# Reading a minibinder's interface with a tsetse fly protein

The target is an MD-2-related lipid-recognition domain-containing protein from Glossina, the tsetse fly; the sequence may represent just one domain.

Target sequence: MFKVSAFLILFYISNLSLKGFQAMVITKKTWTYELLSCTLESEDPDKFNGEIKVKHLTRTDLALTGFAELNYDIAEGDGNTIEVLASRSSTGSESDYQLLPYSVPRQSIIKFLNELYKDMIMNSLSECSNLPVFTDKFAGPVEKKRYELDNCSFSDEAFPNHLPEGFYRIKAQIEGEVQWSVVVNVQVMKKDI

The starting minibinder has 63 residues and three helices: MSIEELERRVNAIPMTPELRQLKKQAQLKVAAHKRIQMSEEMKEELKQDIEEKLEVLEEMAAQ

The two are predicted to dock like this:
């Protein structure tokens, strides 16, 4: 089984005597990306609506700016759930997207906040948004209010060093009192090195 | 090695400027293993990636 390119392994071994260089090679990506869109869709705009815009601050740094109006409360046990699916297209054509074997299984939104959000998202957004911030456990509710992102930057340093080229779509689908979704489209390209 | 032991060892790595980026990458991969549903083959590949990053981290921290 190979999950790291033979190129990086060979390069790493040949430079083992330089620990700083060694660390830089391990973290260097073979790909770049462009965030194409972040779209909010809602079956009932009176209960949920918003608009998020994407911009590049640099080639590797993105900023999200916008808002979401949540006009209902989301509490534990109220039947409001989230599922996250990923798909990829080699061409970018709508008919060519195929589901990837990765998902966040449908679960309560409160569980999602306490698990994946806490572990992977909260710290990235805590200084640029009014999304929930907590240290131990989020008991809820997610209060109805206007949630805002103000130039929220994400680093790509958490992503794997090797990722197949193509167009990726990540969809977070919320269901319960209202059906709505957040859809992020990304293009991954090979670096010129 | 179990994902629980990998998590413990990754979390024990000091958060120094030299180690921070690789430690954060390892921590995010541990989180992905815990929170994202994927095939057993993919989980094993992710564990091996975490193990490789941990080996580098522990070696660097020991100097």
């Amino acid at each position: 089984m190979f999950k790291v390119s033979a190129f990086l392994i060979l390069f790493y071994i040949s430079n083992l005597s330089l620990k700083g260089f060694q660390a830089m090679v391990i973290t260097k990506k073979t790909w770049t990306y462009e965030l194409l869109s972040c779209t909010l869709e809602s079956e009932d705009p009176d209960k949920f609506n918003g608009e998020i815009k994407v911009k590049h601050l640099t080639r590797t740094d993105l900023a999200l700016t916008g808002f979401a109006e949540l006009n209902y409360d989301i509490a534990e046990g109220d039947g409001n759930t989230i599922e996250v699916l990923a798909s990829r297209s080699s061409t970018g054509s709508e008919s060519d997207y195929q589901l990837l074997p990765y998902s966040v299984p449908r679960q309560s939104i409160i569980k999602f906040l306490n698990e994946l959000y806490k572990d992977m998202i909260m710290n990235s957004l805590s200084e640029c948004s009014n999304l929930p911030v907590f240290t131990d456990k989020f008991a809820g509710p997610v209060e109805k209010k206007r949630y805002e992102l103000d130039n929220c930057s994400f680093s790509d340093e958490a992503f794997p060093n090797h990722l197949p080229e193509g167009f990726y779509r990540i969809k977070a689908q919320i269901e319960g009192e209202v059906q709505w979704s957040v859809v992020v489209n990304v293009q991954v390209m090979k670096k010129d090195i | 090695m179990s994902i629980e032991e990998l998590e413990r060892r990754v979390n024990a790595i000091p958060m120094t400027p030299e180690l921070r980026q690789l430690k954060k990458q390892a921590q995010l991969k541990v989180a992905a293993h815990k929170r994202i549903q994927m095939s057993e083959e993919m989980k094993e590949e992710l564990k091996q990636d975490i193990e490789e990053k941990l080996e580098v981290l522990e070696e660097m921290a020991a100097q």

The target's site includes a strand and flanking loop residues from Pro101 to Pro105, a helical patch of Glu115, Leu116, Asp119 and Met120, and a loop from Ser155 to His162. Helical residues near the N-terminus complete it. The binder approaches with helix 2, helix 3 and the loop between them.

All structures and outcomes here are computed, and none has been measured. Each mutant is built on and compared with the current lead, the best design so far.

## 1. D49S

Q: Binder Asp49, in helix 3, has no steady contact with the target. What does serine do there?

A: The mutation is predicted to be neutral and is not kept. Ser49 finds no partner either, although the pose shifts and binder Lys53 forms a salt bridge with target Glu157.

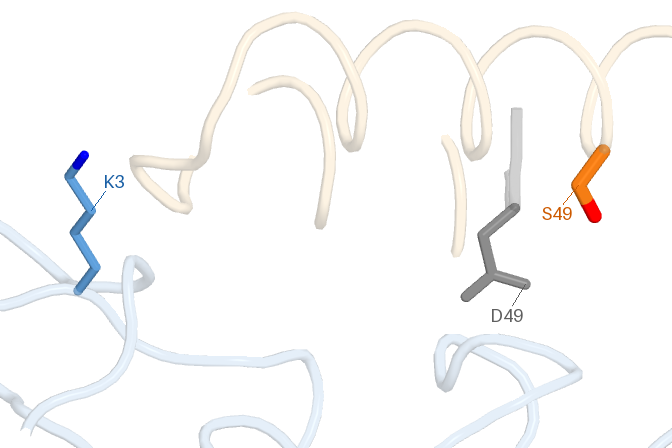
D49S near target Lys3, with the old side chain gray, the new one orange and target residues blue. In every panel, a dashed line is a polar contact in that particular model; a bond that most other predictions lack is treated as absent in the text.

## 2. I36L

Q: Ile36, in the binder's loop, grazes target Tyr102, Ser103, Val104 and Leu116. How does its isomer leucine compare?

A: The swap is predicted to be neutral, so isoleucine stays. In a shifted pose, Leu36 packs on target Ile13 and binder Leu28 on target Tyr12. One hydrophobic arrangement seems to substitute for another.

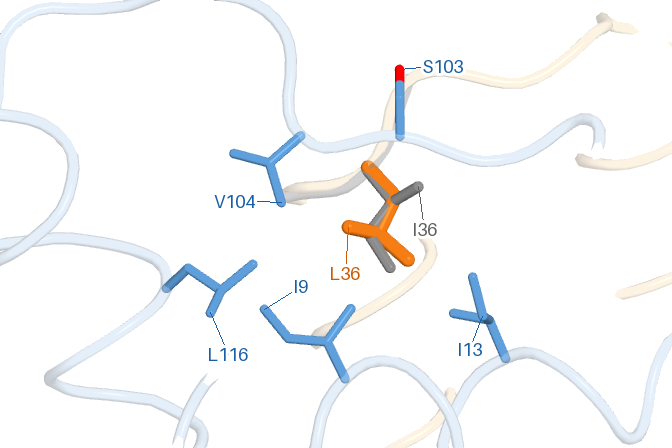
I36L, binders superimposed, with target Ile9, Ile13, Ser103, Val104 and Leu116.

## 3. E59S

Q: Binder Glu59, late in helix 3, just brushes target Lys19. What follows from shortening it to serine?

A: No real change is predicted, and the current lead stands. The pose shifts and Ser59 has no steady contact. So faint an encounter between opposite charges probably contributed little.

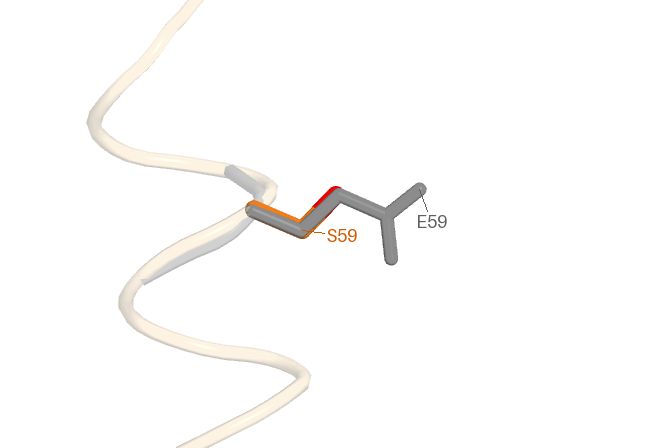
E59S, binders superimposed, with no target residue close enough to draw.

## 4. M38R

Q: Binder Met38 packs from the loop against target Tyr102. What happens with arginine?

A: This is predicted to be strongly deleterious, and the mutant has no reliable pose to inspect. Both side chains are long and flexible, but arginine is costly to strip of water. The spot beside Tyr102 may be poorly suited to that charge.

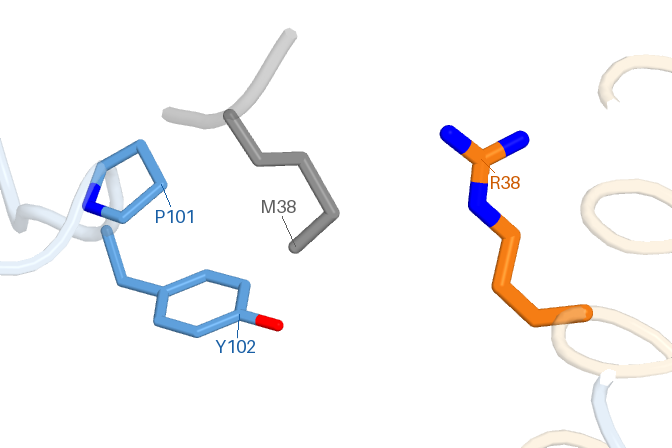
M38R, binders superimposed, with target Pro101 and Tyr102.

## 5. E52L

Q: Binder Glu52, in helix 3, makes no lasting target contact. What does leucine bring?

A: E52L is predicted to be beneficial, and this mutant becomes the current lead. Leu52 lightly touches target Ile26, while binder Leu28 gains packing on target Glu157. A nonpolar side chain plausibly suits Ile26 better than a carboxylate does, though the direct contact is small.

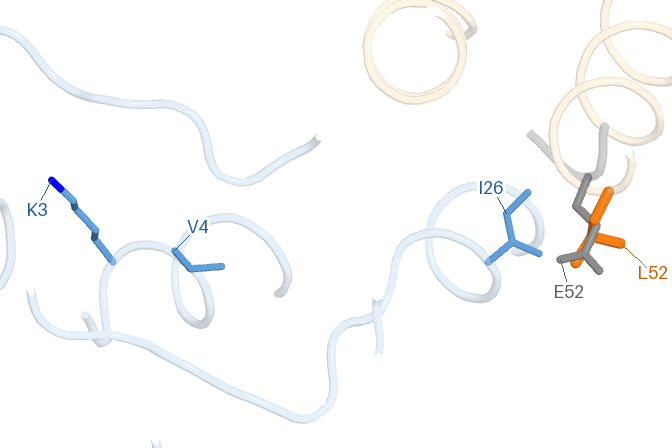
E52L with target Lys3, Val4 and Ile26.

## 6. I36N

Q: Binder Ile36 still sits lightly against target Tyr102, Ser103, Val104 and Leu116. How does asparagine fare?

A: The prediction is strongly deleterious, with no dependable placement of the binder. Since leucine was tolerated, the position probably needs hydrophobic character more than an exact shape. Even a light contact can mark a sensitive position.

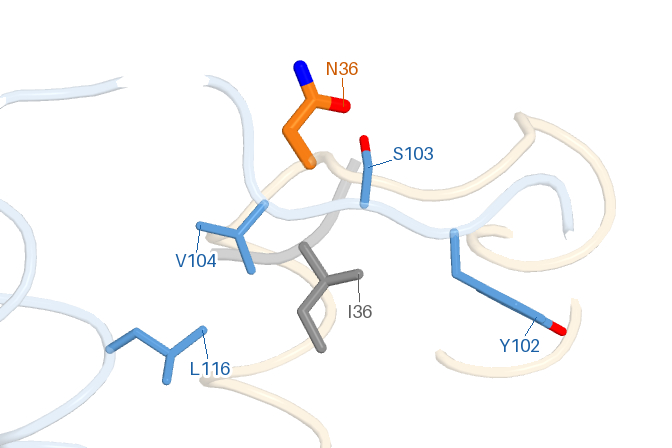
I36N, binders superimposed, with target Tyr102, Ser103, Val104 and Leu116.

## 7. R35I

Q: Binder Arg35, ending helix 2, packs on target Glu115 and Leu116 and forms salt bridges with Glu115 and Asp119. What if it becomes isoleucine?

A: The mutation is predicted to be severely deleterious. Ile35 packs on all three residues but cannot offer the carboxylates a polar partner, which is the likely problem. Binder Leu22 also loses its packing on target Ile26, as does Leu28 on target Glu157.

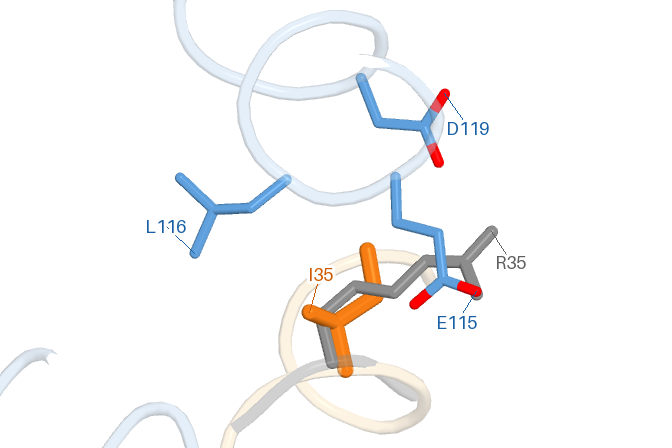
R35I with target Glu115, Leu116 and Asp119.

## 8. Q21E

Q: Binder Gln21, in helix 2, has no steady partner on the target. What does a negative charge do here?

A: Its effect is predicted to be neutral, and glutamine stays. Glu21 lies near the like-charged target Glu157, and binder Leu22 and Gln25 lose their packing on target Ile26 and Thr27, respectively. These changes apparently cost little.

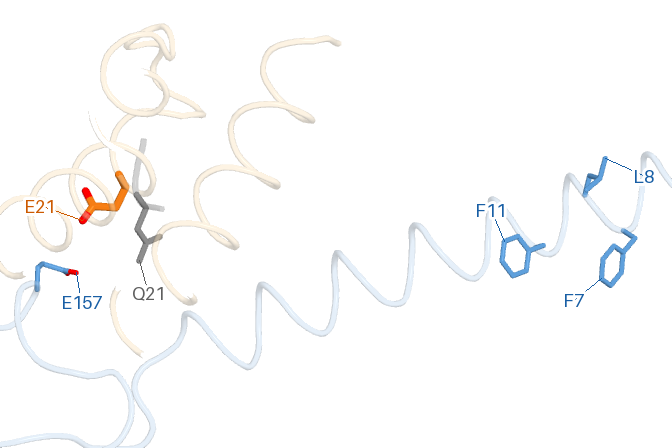
Q21E with target Phe7, Leu8, Phe11 and Glu157.

## 9. A31G, R35Y, Q37K and D49T

Q: Binder Ala31 packs on target Asp119 and Met120, and Arg35 bridges target Glu115 and Asp119. Binder Gln37 hydrogen-bonds to target Ser103 and packs on Pro105, while Asp49 grazes target Asn161. What happens when all four change?

A: Together they are predicted to be beneficial, and all four enter the current lead. Tyr35 packs on target Glu115, Leu116 and Asp119 and hydrogen-bonds to Asp119, supplying a polar group that isoleucine lacked. Lys37 keeps the backbone bond to Ser103 and the Pro105 packing. Gly31 only skims Met120, and Thr49 packs on target Thr27.

The pose shifts too, giving binder Lys29 a salt bridge and a hydrogen bond with target Glu157. No single mutation can take the credit, but position 35 evidently can do without a positive charge.

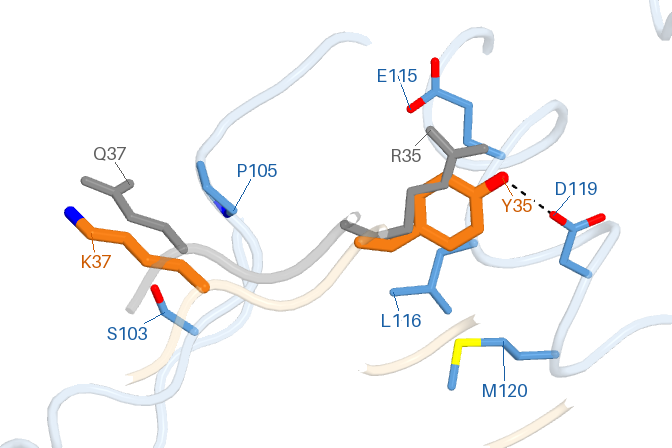
R35Y and Q37K with target Ser103, Pro105, Glu115, Leu116, Asp119 and Met120.

## 10. P17E, L28M, A32V and L52M

Q: Binder Pro17 has no steady contact. Binder Leu28 packs on target Met120 and Glu157, Ala32 on target Ala158, and Leu52 on target Ile26. How does this set of replacements perform?

A: It is predicted to be neutral and is not carried forward. In a shifted pose, Met28 packs on target Leu8 and Met120 and Val32 on target Tyr12, while Glu17 and Met52 lack steady partners. Binder Lys29 loses its bonds to Glu157. New hydrophobic contacts may offset the losses.

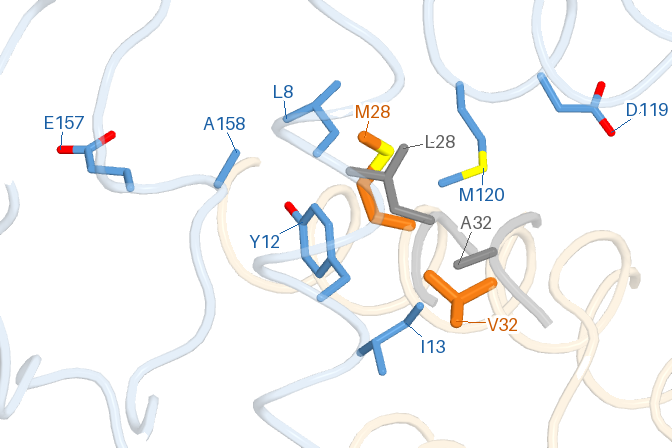
L28M and A32V with target Leu8, Tyr12, Met120, Glu157 and Ala158.

## 11. Q25I

Q: Binder Gln25, in helix 2, packs against target Glu157. What does a branched, nonpolar isoleucine do?

A: The predicted effect is neutral, leaving the current lead in place. Ile25 hardly reaches Glu157, and the shifted binder loses other contacts with that loop, including its Lys29 salt bridge. The contacts do not explain why this costs so little.

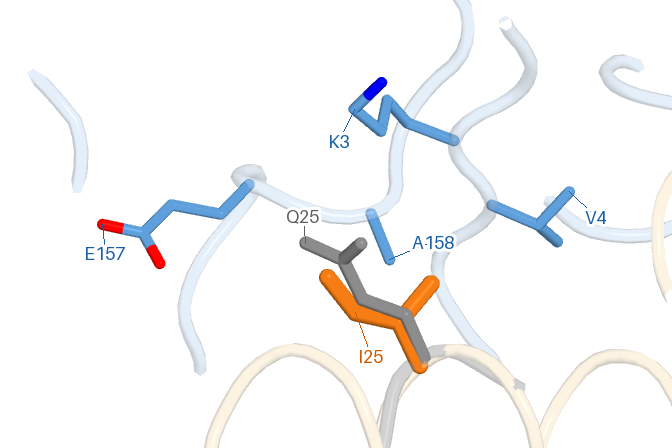
Q25I, binders superimposed, with target Lys3, Val4, Glu157 and Ala158.

## 12. K29L

Q: Binder Lys29 forms a salt bridge with target Glu157 and hydrogen-bonds to Asn161 and the backbones of Glu157 and Phe159. It also lies near the target's own Lys29. What happens with leucine?

A: K29L is predicted to be neutral and is set aside. Leu29 has no steady contact, but the pose shifts so that binder Arg20 forms a salt bridge with Glu157. That replacement may compensate.

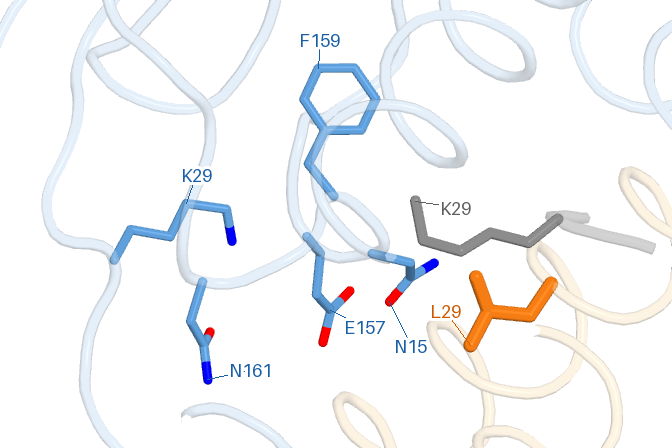
K29L with target Asn15, Lys29, Glu157, Phe159 and Asn161.

## 13. A32L

Q: Binder Ala32, in helix 2, rests on target Ala158. What comes of the larger leucine?

A: Neither gain nor loss is predicted, so alanine remains. Leu32 grazes target Met120, and binder Arg20 and Gln21 take over from Gln25 and Leu28 against target Glu157. The binder seems to accommodate the bulk by shifting.

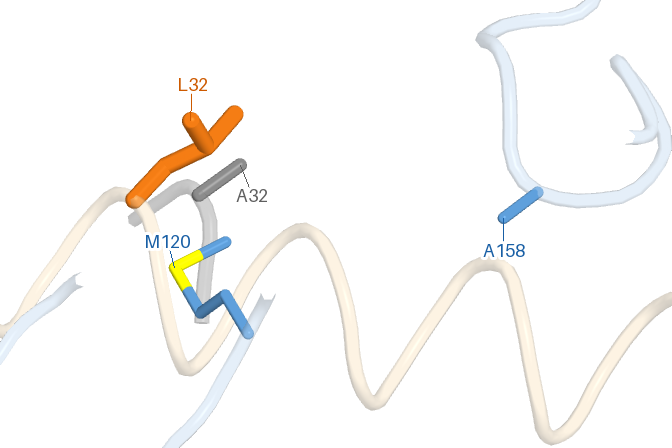
A32L with target Met120 and Ala158.

## 14. Q25G, A32G, Y35K and M38L

Q: Binder Gln25 and Ala32 pack on target Glu157 and Ala158, respectively. Binder Tyr35 covers target Glu115, Leu116 and Asp119, and Met38 meets target Tyr102. What is the combined effect of replacing them?

A: The combination is predicted to be strongly deleterious, and no trustworthy pose emerges. Two more glycines could loosen helix 2, and positions 35 and 38 have both proved sensitive, but the cause cannot be assigned to one mutation.

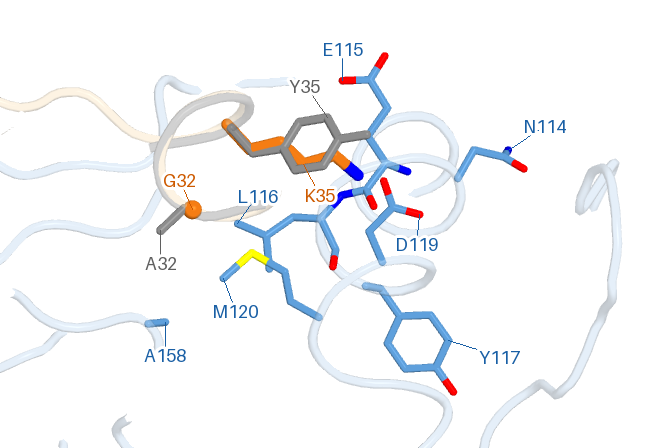
Y35K and A32G, binders superimposed, with target Glu115, Leu116, Asp119, Met120 and Ala158.

## 15. L46A

Q: Binder Leu46, in helix 3, has no steady target contact. What does trimming it to alanine do?

A: The mutation is predicted to be beneficial and joins the current lead. Ala46 makes no steady contact either, but binder Ile36 now packs on target Ser103, Ser39 on target Pro101 and Met42 on target Pro160. Binder Lys29 loses its salt bridge. The benefit appears indirect, perhaps because less bulk lets the loop and helix 3 settle against the target.

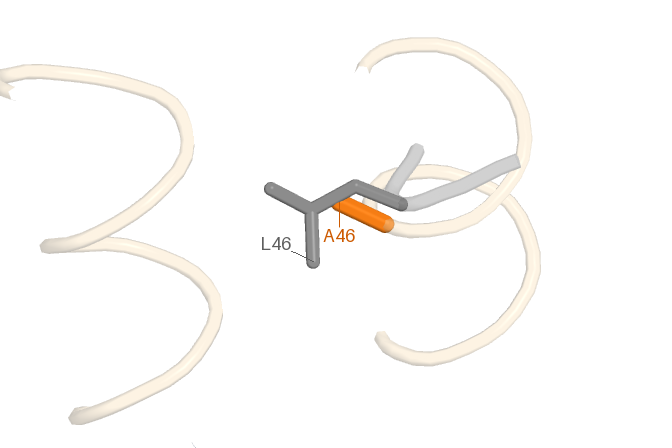
L46A, with no target residue close enough to draw.

## 16. K29Q

Q: Binder Lys29 still hydrogen-bonds to the backbones of target Glu157 and Phe159, near target Lys29. How does uncharged glutamine compare?

A: Glutamine is predicted to be deleterious. It only brushes target Glu157, Ala158 and Phe159, and in the shifted pose binder Ser39 loses its backbone bond and packing with target Pro101. Leucine was tolerated in an earlier lead, so the cost may lie in this particular shift, which brings no substitute salt bridge.

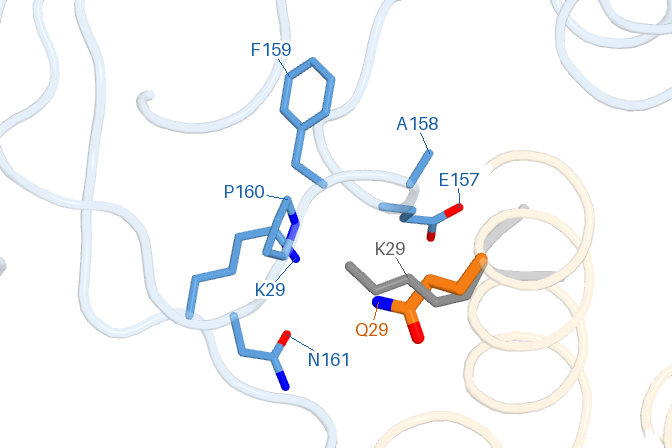
K29Q with target Lys29, Glu157, Ala158, Phe159, Pro160 and Asn161.

## 17. G31M, A32E, E45D and E59Y

Q: Binder Gly31 skims target Met120, and Ala32 packs on target Ala158. Binder Glu45 packs on target Asn161 and hydrogen-bonds to its backbone, while Glu59 grazes target Leu16 and Lys19. How does this mutant fare?

A: The set is predicted to be deleterious. Met31 packs on target Asp119 and Met120, but Glu32, Asp45 and Tyr59 have no steady contacts, and the shift pulls binder Leu28 off Met120 and Glu157. The shorter Asp45 may fail to reach Asn161, though its effect is not isolated.

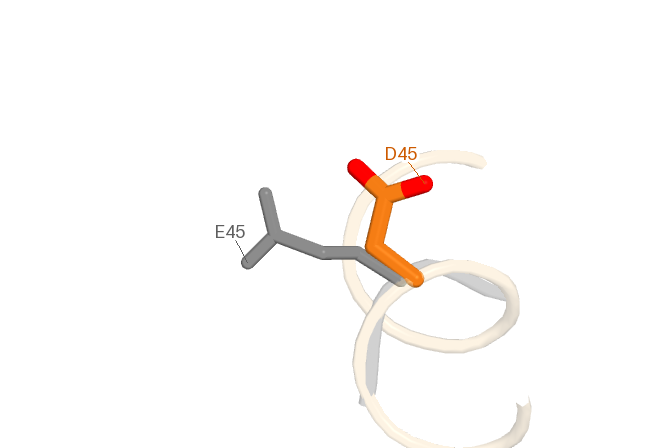
E45D, binders superimposed, with no target residue close enough to draw.

## 18. K29D, A32G, V56E and E59D

Q: Binder Lys29 and Ala32 engage the target loop from Glu157 to Phe159. Binder Val56 lightly touches target Gly20 and Ala23, and Glu59 brushes target Leu16 and Lys19. What do these four mutations yield?

A: A deleterious result is predicted, and the current lead stays. The pose shifts, Asp29 hydrogen-bonds to target Asn15, and Gly32 grazes target Tyr12 and Met120. Glu56 and Asp59 lack steady partners. As with K29Q, binder Ser39 loses its backbone bond to target Pro101, which may contribute.

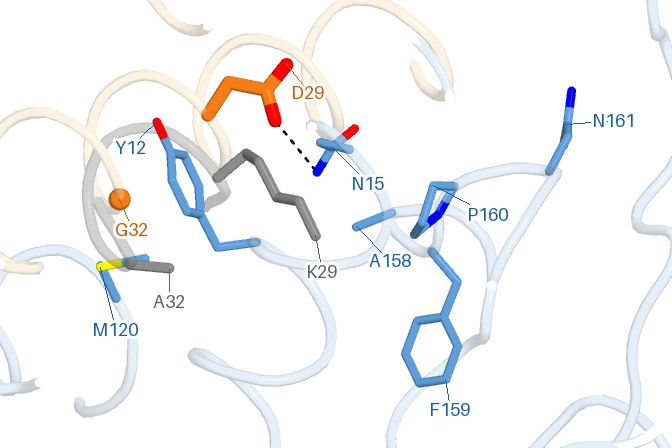
K29D and A32G with target Tyr12, Asn15, Met120, Ala158, Phe159 and Asn161.

## What the predictions favor

The best design is mutant 15, carrying A31G, R35Y, Q37K, L46A, D49T and E52L. It is predicted to be far better than the start, with a confidently modelled interface.

Final sequence: MSIEELERRVNAIPMTPELRQLKKQAQLKVGAHKYIKMSEEMKEEAKQTIELKLEVLEEMAAQ

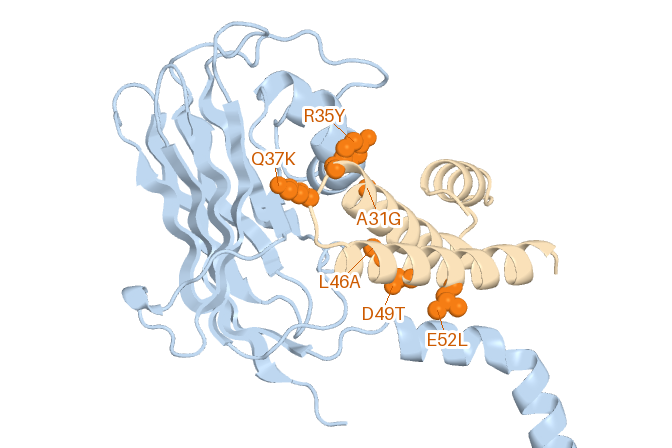
The final complex, with the target pale blue, the binder pale orange and side chains that differ from the start as orange spheres.

The predictions favor a binder loop laid along target Pro101 to Pro105. Binder Lys37 and Ser39 make backbone hydrogen bonds to target Ser103 and Pro101, while hydrophobic Ile36, Met38 and Met42 gather around target Tyr102. At binder position 35, they favor a large side chain that both packs on target Leu116 and offers Asp119 a polar partner, as tyrosine and arginine do.

Along the target loop from Glu157 to Asn161, binder Leu28 and Ala32 supply packing, and Lys29 and Glu45 hydrogen-bond to the backbone, although helix 2 tolerates several arrangements. In helix 3, the predictions favor a small residue at 46 and a hydrophobic one at 52, facing target Ala23, Ile26 and Thr27. Binder Lys34, Lys53 and Glu55 add salt bridges to target Asp119, Glu157 and Lys19, respectively, though none is tested by mutation.

The clearest things to avoid in the binder are isoleucine at 35, a polar residue such as asparagine at 36, and arginine at 38. Glutamine at 29 is also disfavored, as, more tentatively, are changes that pull binder Ser39 away from target Pro101.